# Shaping a minibinder against adenylate kinase

The target is a bacterial adenylate kinase: MIILLGAPGSGKGTQTDKLAKKLQINTVCMGDIVRNHITLGTILGTKMKSFLDRGDLVPDEIINEMFAENKPDLKKPFGAILDGFPRTIDQAKFLSSLYSDSNINIQVISLEVNDDILIQRLLDRNRSDDSIDIIKNRLITYKREIDPLLTYYQENLSIINGDSSVDDVFNRIYSALKNNT

The starting binder has 69 residues in three helices: MDKVVDAIMYVLGYLDDEKAIRLYIKVVRLARKYEKKVEGMSEEEREKERKKFAKKLLDELLEFLKKKN

Structure prediction before any mutation:
Amino acid sequence: MIILLGAPGSGKGTQTDKLAKKLQINTVCMGDIVRNHITLGTILGTKMKSFLDRGDLVPDEIINEMFAENKPDLKKPFGAILDGFPRTIDQAKFLSSLYSDSNINIQVISLEVNDDILIQRLLDRNRSDDSIDIIKNRLITYKREIDPLLTYYQENLSIINGDSSVDDVFNRIYSALKNNT
Amino acid sequence: MDKVVDAIMYVLGYLDDEKAIRLYIKVVRLARKYEKKVEGMSEEEREKERKKFAKKLLDELLEFLKKKN
């Protein structure tokens, strides 16, 4: 199983699509799952909306249940690519518990892109001066969120420089996955 | 206060694309405006404004999600 991590603007989505095609495996995209539950008005989507309507934090149990409904099988080598899950230690522990009776191999790829490049990719032209500071704070928040997760997966983690071309970055990711098989 | 913003930002974090960053910026600006508005209000008045603010943020999220079906 491959967990792909990257800040907003890192090119994570592009690399996920390329990897899924190359490896002939499925992607579990948590962002699409969340969007679908909310827009279709499912039981889980309605629960999530009720927390947000009250201004309450959405419990990890809702996210974990959404993931579990889309639990990938392990029939293919690598199993699947996970995008956007896990994001917390509690979610990472839940993932392990879903496969506790299986011999799961988890590889974590973290795309690291220079903050100045990320800011330029995310910057909306001709916006107010505070957009840069807001984007900087978003990237700081991402780093705080992901740091505990990187430590949790330390033994299975590959940090990949994402500053290069799409093809160069892909080749680095693919090489890292092959070397750790 | 931070809880309301944190709740929306948690969900936005899953929608990690360039268009989601625009909503993120809008939410931060709305939060700053809200914080100034509630300065000096009683706890009862703040709770009423907090509920309005939470609904506003949820409405913004729902509108964003519908545009990208």

Binder helix 1 lies along target L52, L57 and R87, and the following loop reaches target P8 and K12. Helix 2 covers target I134 and R138, while helix 3 runs from target R54 to R35.

All structures and effects described here come from computational prediction, and none has been confirmed by experiment. Each mutant is made from, and compared with, the best design so far, called the template.

## The end of helix 1 and its loop

The first mutant swaps Y to A at position 14, where the tyrosine contacts target M30, I63, G84 and R87 and hydrogen bonds to Q91. Predicted affinity decreases. Alanine makes only a backbone hydrogen bond to target G31, probably leaving the ring's pocket unfilled.

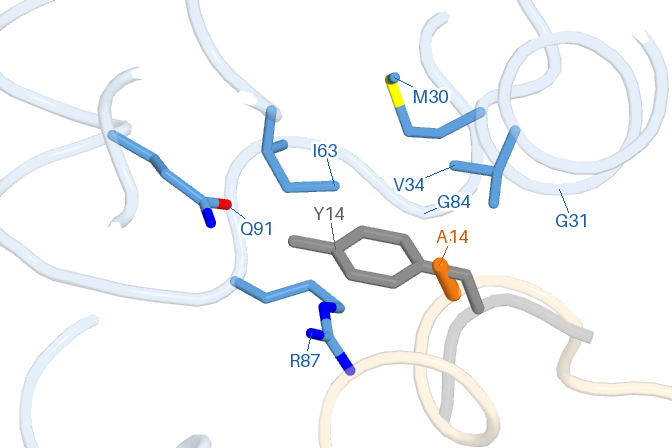
Y to A at position 14 (old side chain gray, new orange), with target M30, I63, R87 and Q91 in blue. Only one of the repeated predictions is pictured each time, with dashes for its possible hydrogen bonds; the discussion ignores those that don't recur across predictions.

Binder D16 touches target P8 and forms a salt bridge with K12. With D to L at position 16, predicted affinity is lower. Leucine contacts target P8 and R138, but a hydrocarbon likely suits these positively charged surroundings less well.

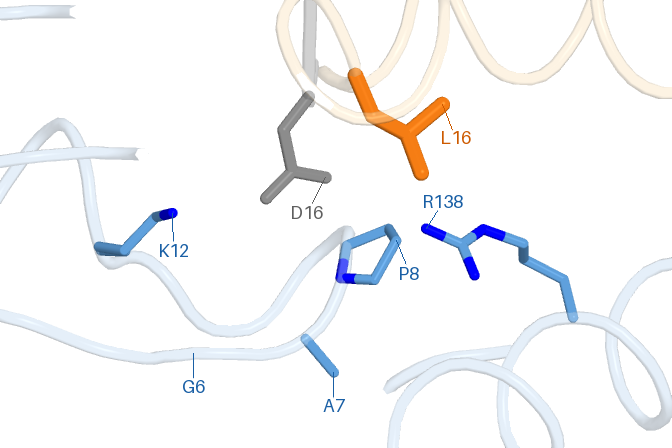
D to L at position 16, with target P8, K12 and R138.

## Along the helical faces

Next, I to G at position 21 accompanies L to I at position 65. The first residue contacts target L122, I135 and R138, the second target R35 and I38. The ranking hardly moves, and the template stays. Glycine gives up most of its packing, which may be dispensable, while isoleucine keeps both neighbors but loses a backbone hydrogen bond.

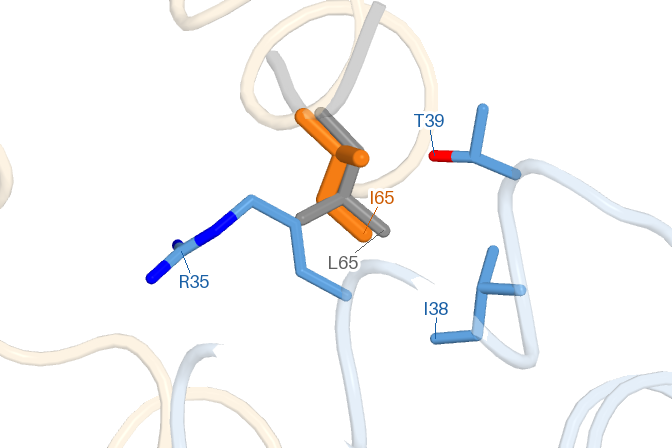
L to I at position 65, with target R35, I38 and T39.

Binder L58 rests against target L52 and D53. Swapping L to A at position 58 increases predicted affinity, and this mutant becomes the template. Alanine keeps both contacts and adds target K49, which also forms a salt bridge with binder D59. The smaller side chain may let helix 3 settle closer.

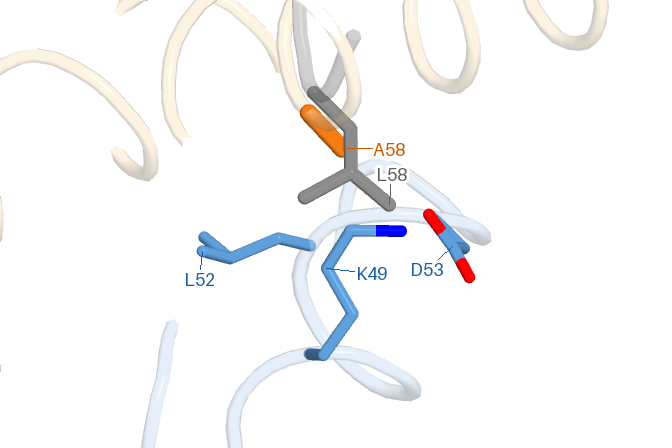
L to A at position 58, with target K49, L52 and D53.

K to L at position 3 replaces a salt bridge partner of target D56, and E to P at position 18 replaces a residue grazing target R121 and L122. Predicted affinity is about the same, so neither is kept. Leucine meets target L57, perhaps offsetting the lost bridge, and proline makes no lasting contact.

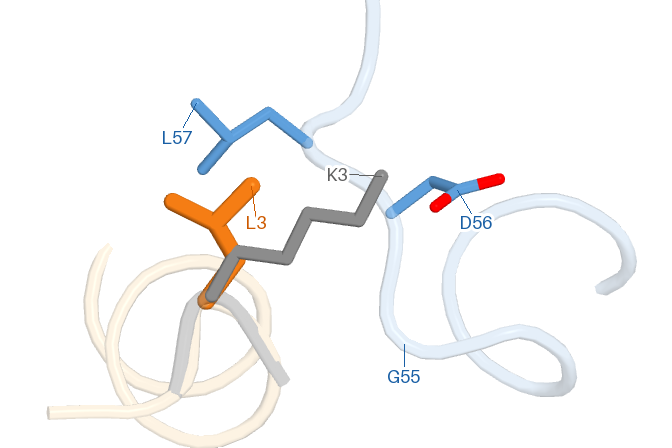
K to L at position 3, with target G55, D56 and L57.

Binder A54 lightly brushes target residues L52 through G55. The swap A to E at position 54 is strongly disfavored by the calculation. Glutamate finds no stable partner, and binder I8 and R50 lose their contacts with target L52 and R54, respectively. A larger, negative side chain probably fits poorly beside target D53.

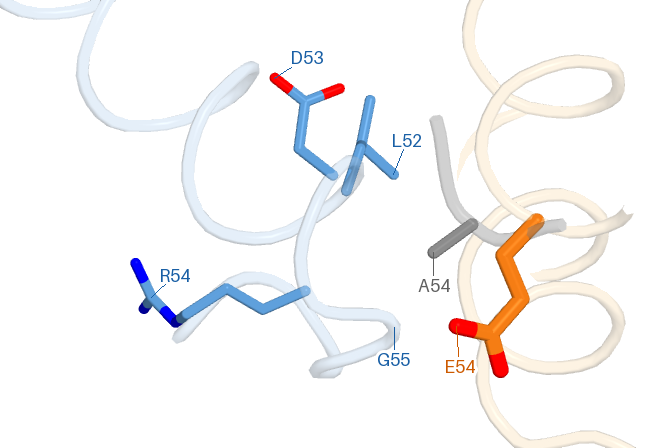
A to E at position 54, with target L52 through G55.

On helix 2, I to V at position 25 comes with R to K at position 32. The isoleucine contacts target I134 and I135; the arginine touches target I134 and pairs with D130. The mutant ranks level with the template and is not kept. Valine retains target I134 and lysine scarcely reaches D130, but a regained hydrogen bond from binder R29 to target S128 may compensate.

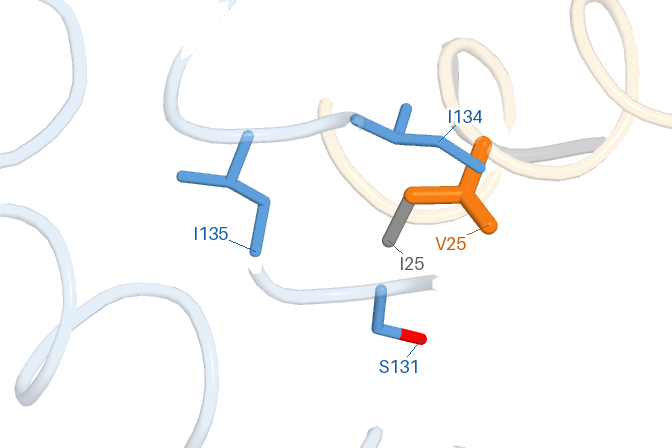
I to V at position 25, with target S131, I134 and I135.

Another mutant combines D to A at position 6, A to Y at position 7 and I to F at position 21. Binder D6 grazes target L57, A7 rests on it, and I21 contacts target L122, I135 and R138. Predicted affinity decreases sharply. The new alanine makes no lasting contact, tyrosine reaches target M48, L52 and V58, and phenylalanine adds target N126. Binder V11 loses target L52, suggesting crowding, though no single swap can be blamed.

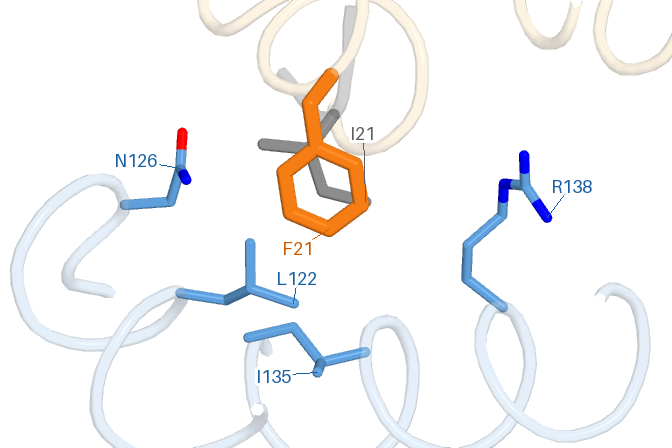
I to F at position 21, with target L122, N126, I135 and R138.

I to L at position 25, against target I134 and I135, joins A to I at position 54 and K to H at position 55, both beside target D53. This mutant is predicted to bind more weakly. Leucine adds target S131 and isoleucine meets target D53 through G55, while histidine largely withdraws. Binder I8 again loses target L52, so bulk at position 54 may disturb neighboring packing.

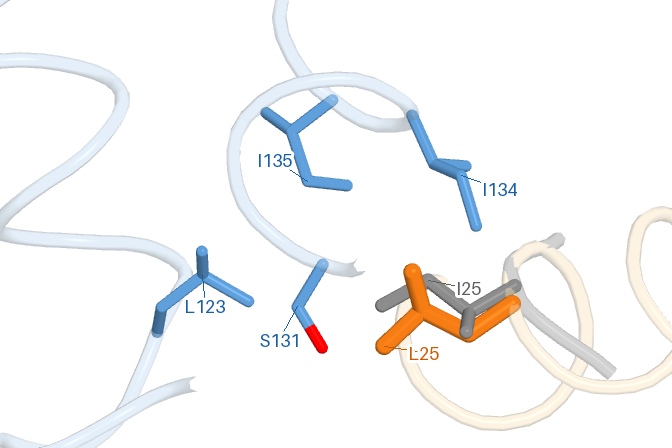
I to L at position 25, with target L123, S131, I134 and I135.

## The binder's tail and the central helices

E to G at position 60 and K to T at position 68 replace two residues lacking any consistent target contact. Predicted affinity is higher, and both enter the template. Threonine hydrogen bonds to target R35, which also gains a salt bridge with binder D17. Glycine still makes no contact, so threonine offers the more direct explanation, although neither swap is tested alone.

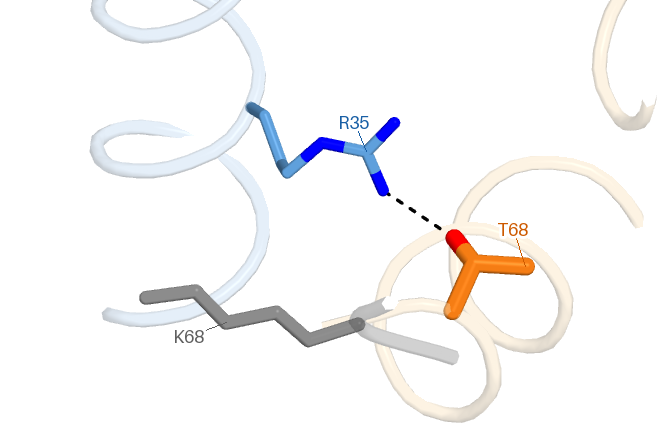
K to T at position 68, with target R35.

The next swaps are I to A at position 8, I to L at position 25 and R to M at position 32. The first residue touches target L52, the second I134 and I135, and the third D130 and I134. The mutant ranks far worse. Alanine hardly reaches target L52, leucine trades target I135 for N126 and S131, and methionine has no stable partner. Losing hydrophobic packing and a salt bridge together plausibly explains the drop.

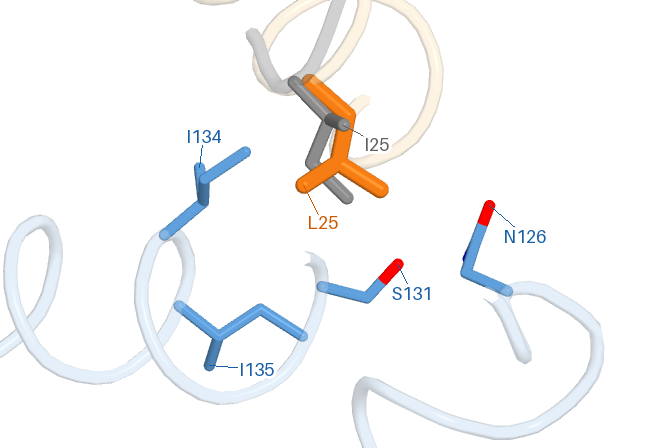
I to L at position 25, with target N126, S131, I134 and I135.

Binder G13 lies just within reach of target R87 and R138. After G to S at position 13, predicted affinity is essentially unchanged, and the template stands. Serine hydrogen bonds to target R87, but binder Y14 loses target V34, possibly cancelling the gain.

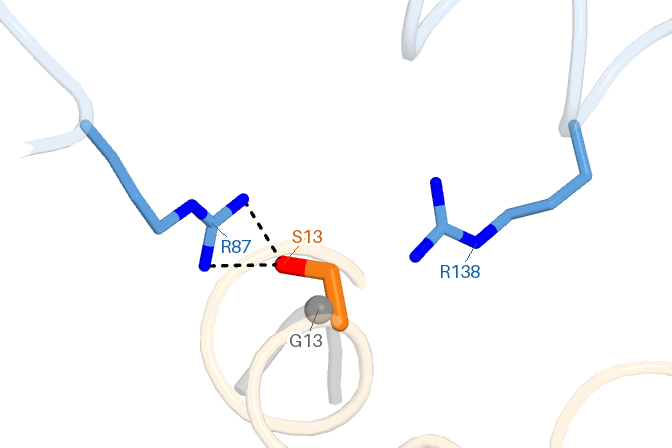
G to S at position 13, with target R87 and R138.

L to A at position 65 shortens a side chain lying against target R35 and I38. The calculation shows no clear preference, so leucine stays. Alanine only skims target R35 and T39, suggesting that packing here contributes little. The salt bridge from binder D16 to target K12 also disappears without evident cost.

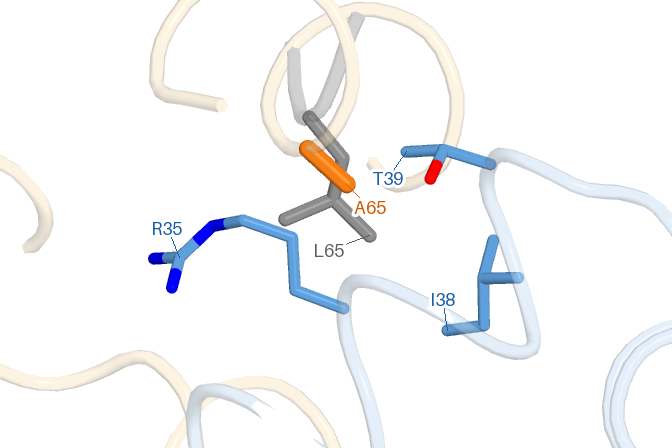
L to A at position 65, with target R35, I38 and T39.

## The target's arginines and the flanking surfaces

Y to D at position 10 is combined with L to F at position 15 and K to Q at position 51. The tyrosine hydrogen bonds to target D60, Q91 and, through the backbone, R87; the leucine touches target G31; the lysine grazes target D53. The mutant is predicted to bind more tightly and becomes the template. Aspartate forms a salt bridge with target R87, despite lying near E145. Phenylalanine spreads over target G31, V34 and R35 and makes a backbone hydrogen bond to R138, while glutamine stays peripheral. Charge pairing, broader packing or both may be responsible.

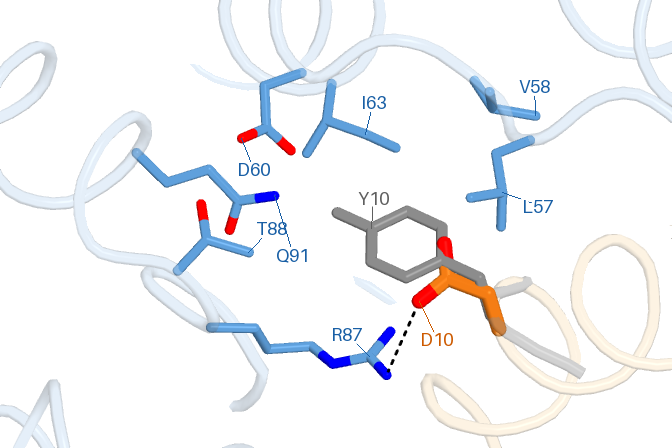
Y to D at position 10, with target L57, D60, R87 and Q91.

A further mutant carries L to W at position 12, R to N at position 32 and A to E at position 58. The leucine grazes target R138, the arginine contacts target D130 and I134, and the alanine sits against target K49, L52 and D53. Predicted affinity is much lower. Tryptophan and asparagine find no lasting partners, glutamate lies near target D53, and binder D59 loses its salt bridge. Charge repulsion is one likely contributor.

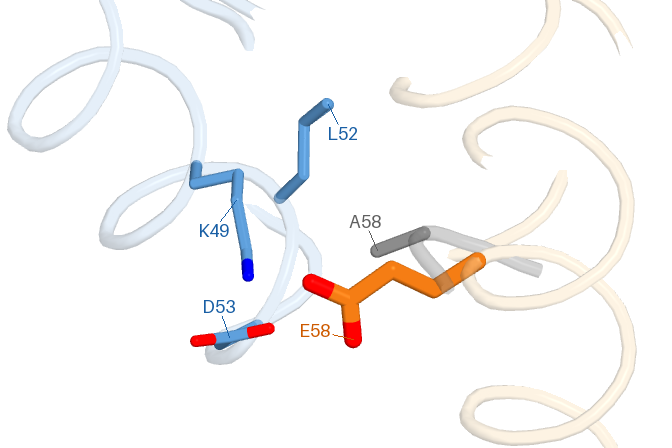
A to E at position 58, with target K49, L52 and D53.

V to A at position 4 alters a contact with target G55, and Y to E at position 24 alters contacts with target I134 and R138. The pair ranks about equal to the template and is not carried forward. Alanine barely reaches its neighbor, while glutamate's salt bridge with target R138 may make up for lost packing.

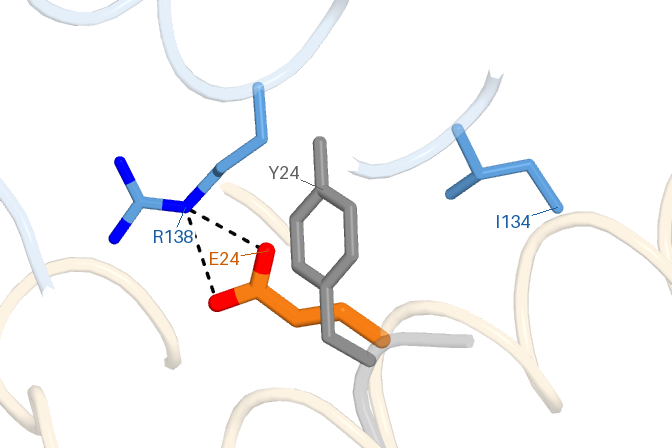
Y to E at position 24, with target I134 and R138.

F to T at position 15, which touches target G31, V34, R35 and R138, is paired with A to N at position 58, which touches target K49, L52 and D53. The calculation strongly disfavors this mutant. Both new residues make only glancing contact, and helix 1 loses packing against target L52 and L57. A poorer fit at either site could be the cause.

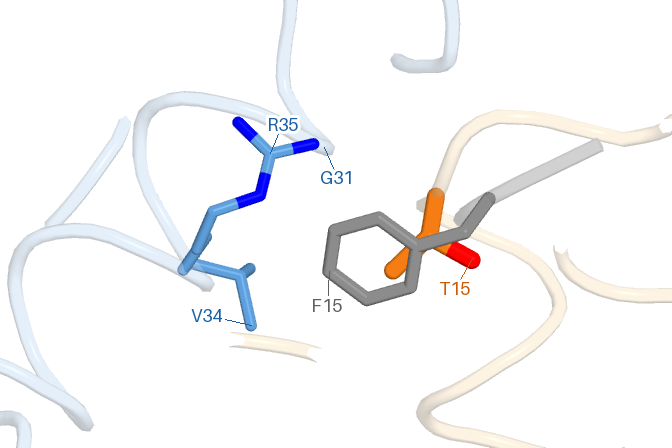
F to T at position 15, with target G31, V34 and R35.

Binder V28 rests on target I134, and binder L65 on target R35 and I38. With V to D at position 28 and L to H at position 65, predicted affinity decreases greatly. Aspartate remains against target I134, a probably costly place for a charge. Histidine hydrogen bonds to target R35, but binder T68 and N69 each lose a contact with that arginine, so both swaps may matter.

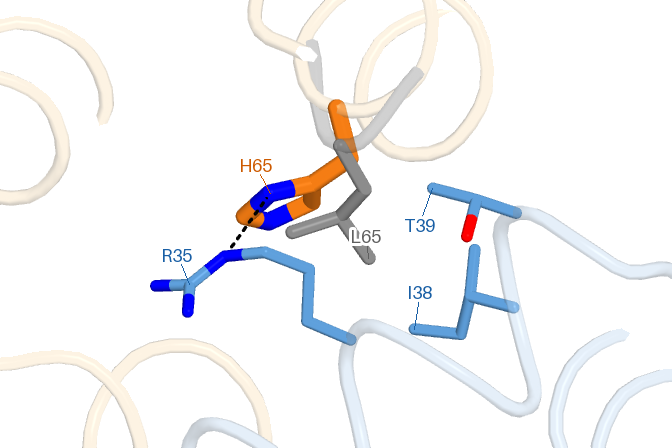
L to H at position 65, with target R35, I38 and T39.

## The whole interface

The best design, which ranks far better than the start, carries D10, F15, Q51, A58, G60 and T68: MDKVVDAIMDVLGYFDDEKAIRLYIKVVRLARKYEKKVEGMSEEEREKERQKFAKKLADGLLEFLKKTN

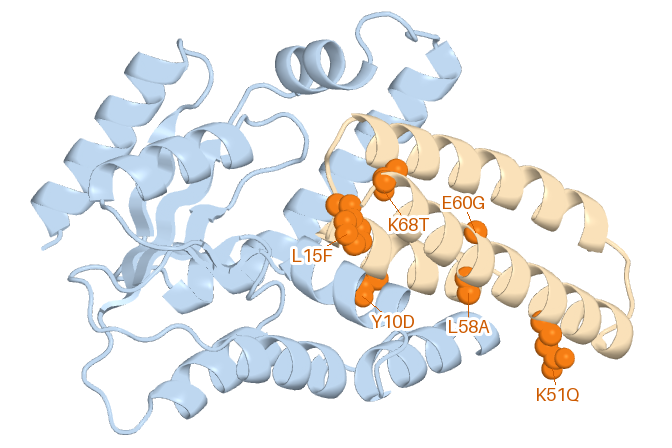
The final complex, with the target pale blue, the binder pale orange and side chains that differ from the start as orange spheres.

The predictions favor a binder with tyrosine at 14 filling the pocket by target M30 and I63, aspartate rather than leucine at 16 near target K12, and small side chains at 54 and 58 against target L52 and D53. Single swaps support each of these choices. Combined swaps suggest an acid at 10 for target R87, an aromatic ring at 15 over target V34, and a hydrogen bonding residue at 68 for target R35.

Less directly, the predictions favor keeping hydrophobic residues at binder positions 8 and 28 and a positive charge at 32, near target D130. Positions 13 and 65 tolerate serine and alanine, respectively, and 21 and 24 appear to allow some change. The features to avoid are acids beside target D53 or against I134, added bulk at binder positions 7 and 54, and small replacements for the rings at 14 and 15.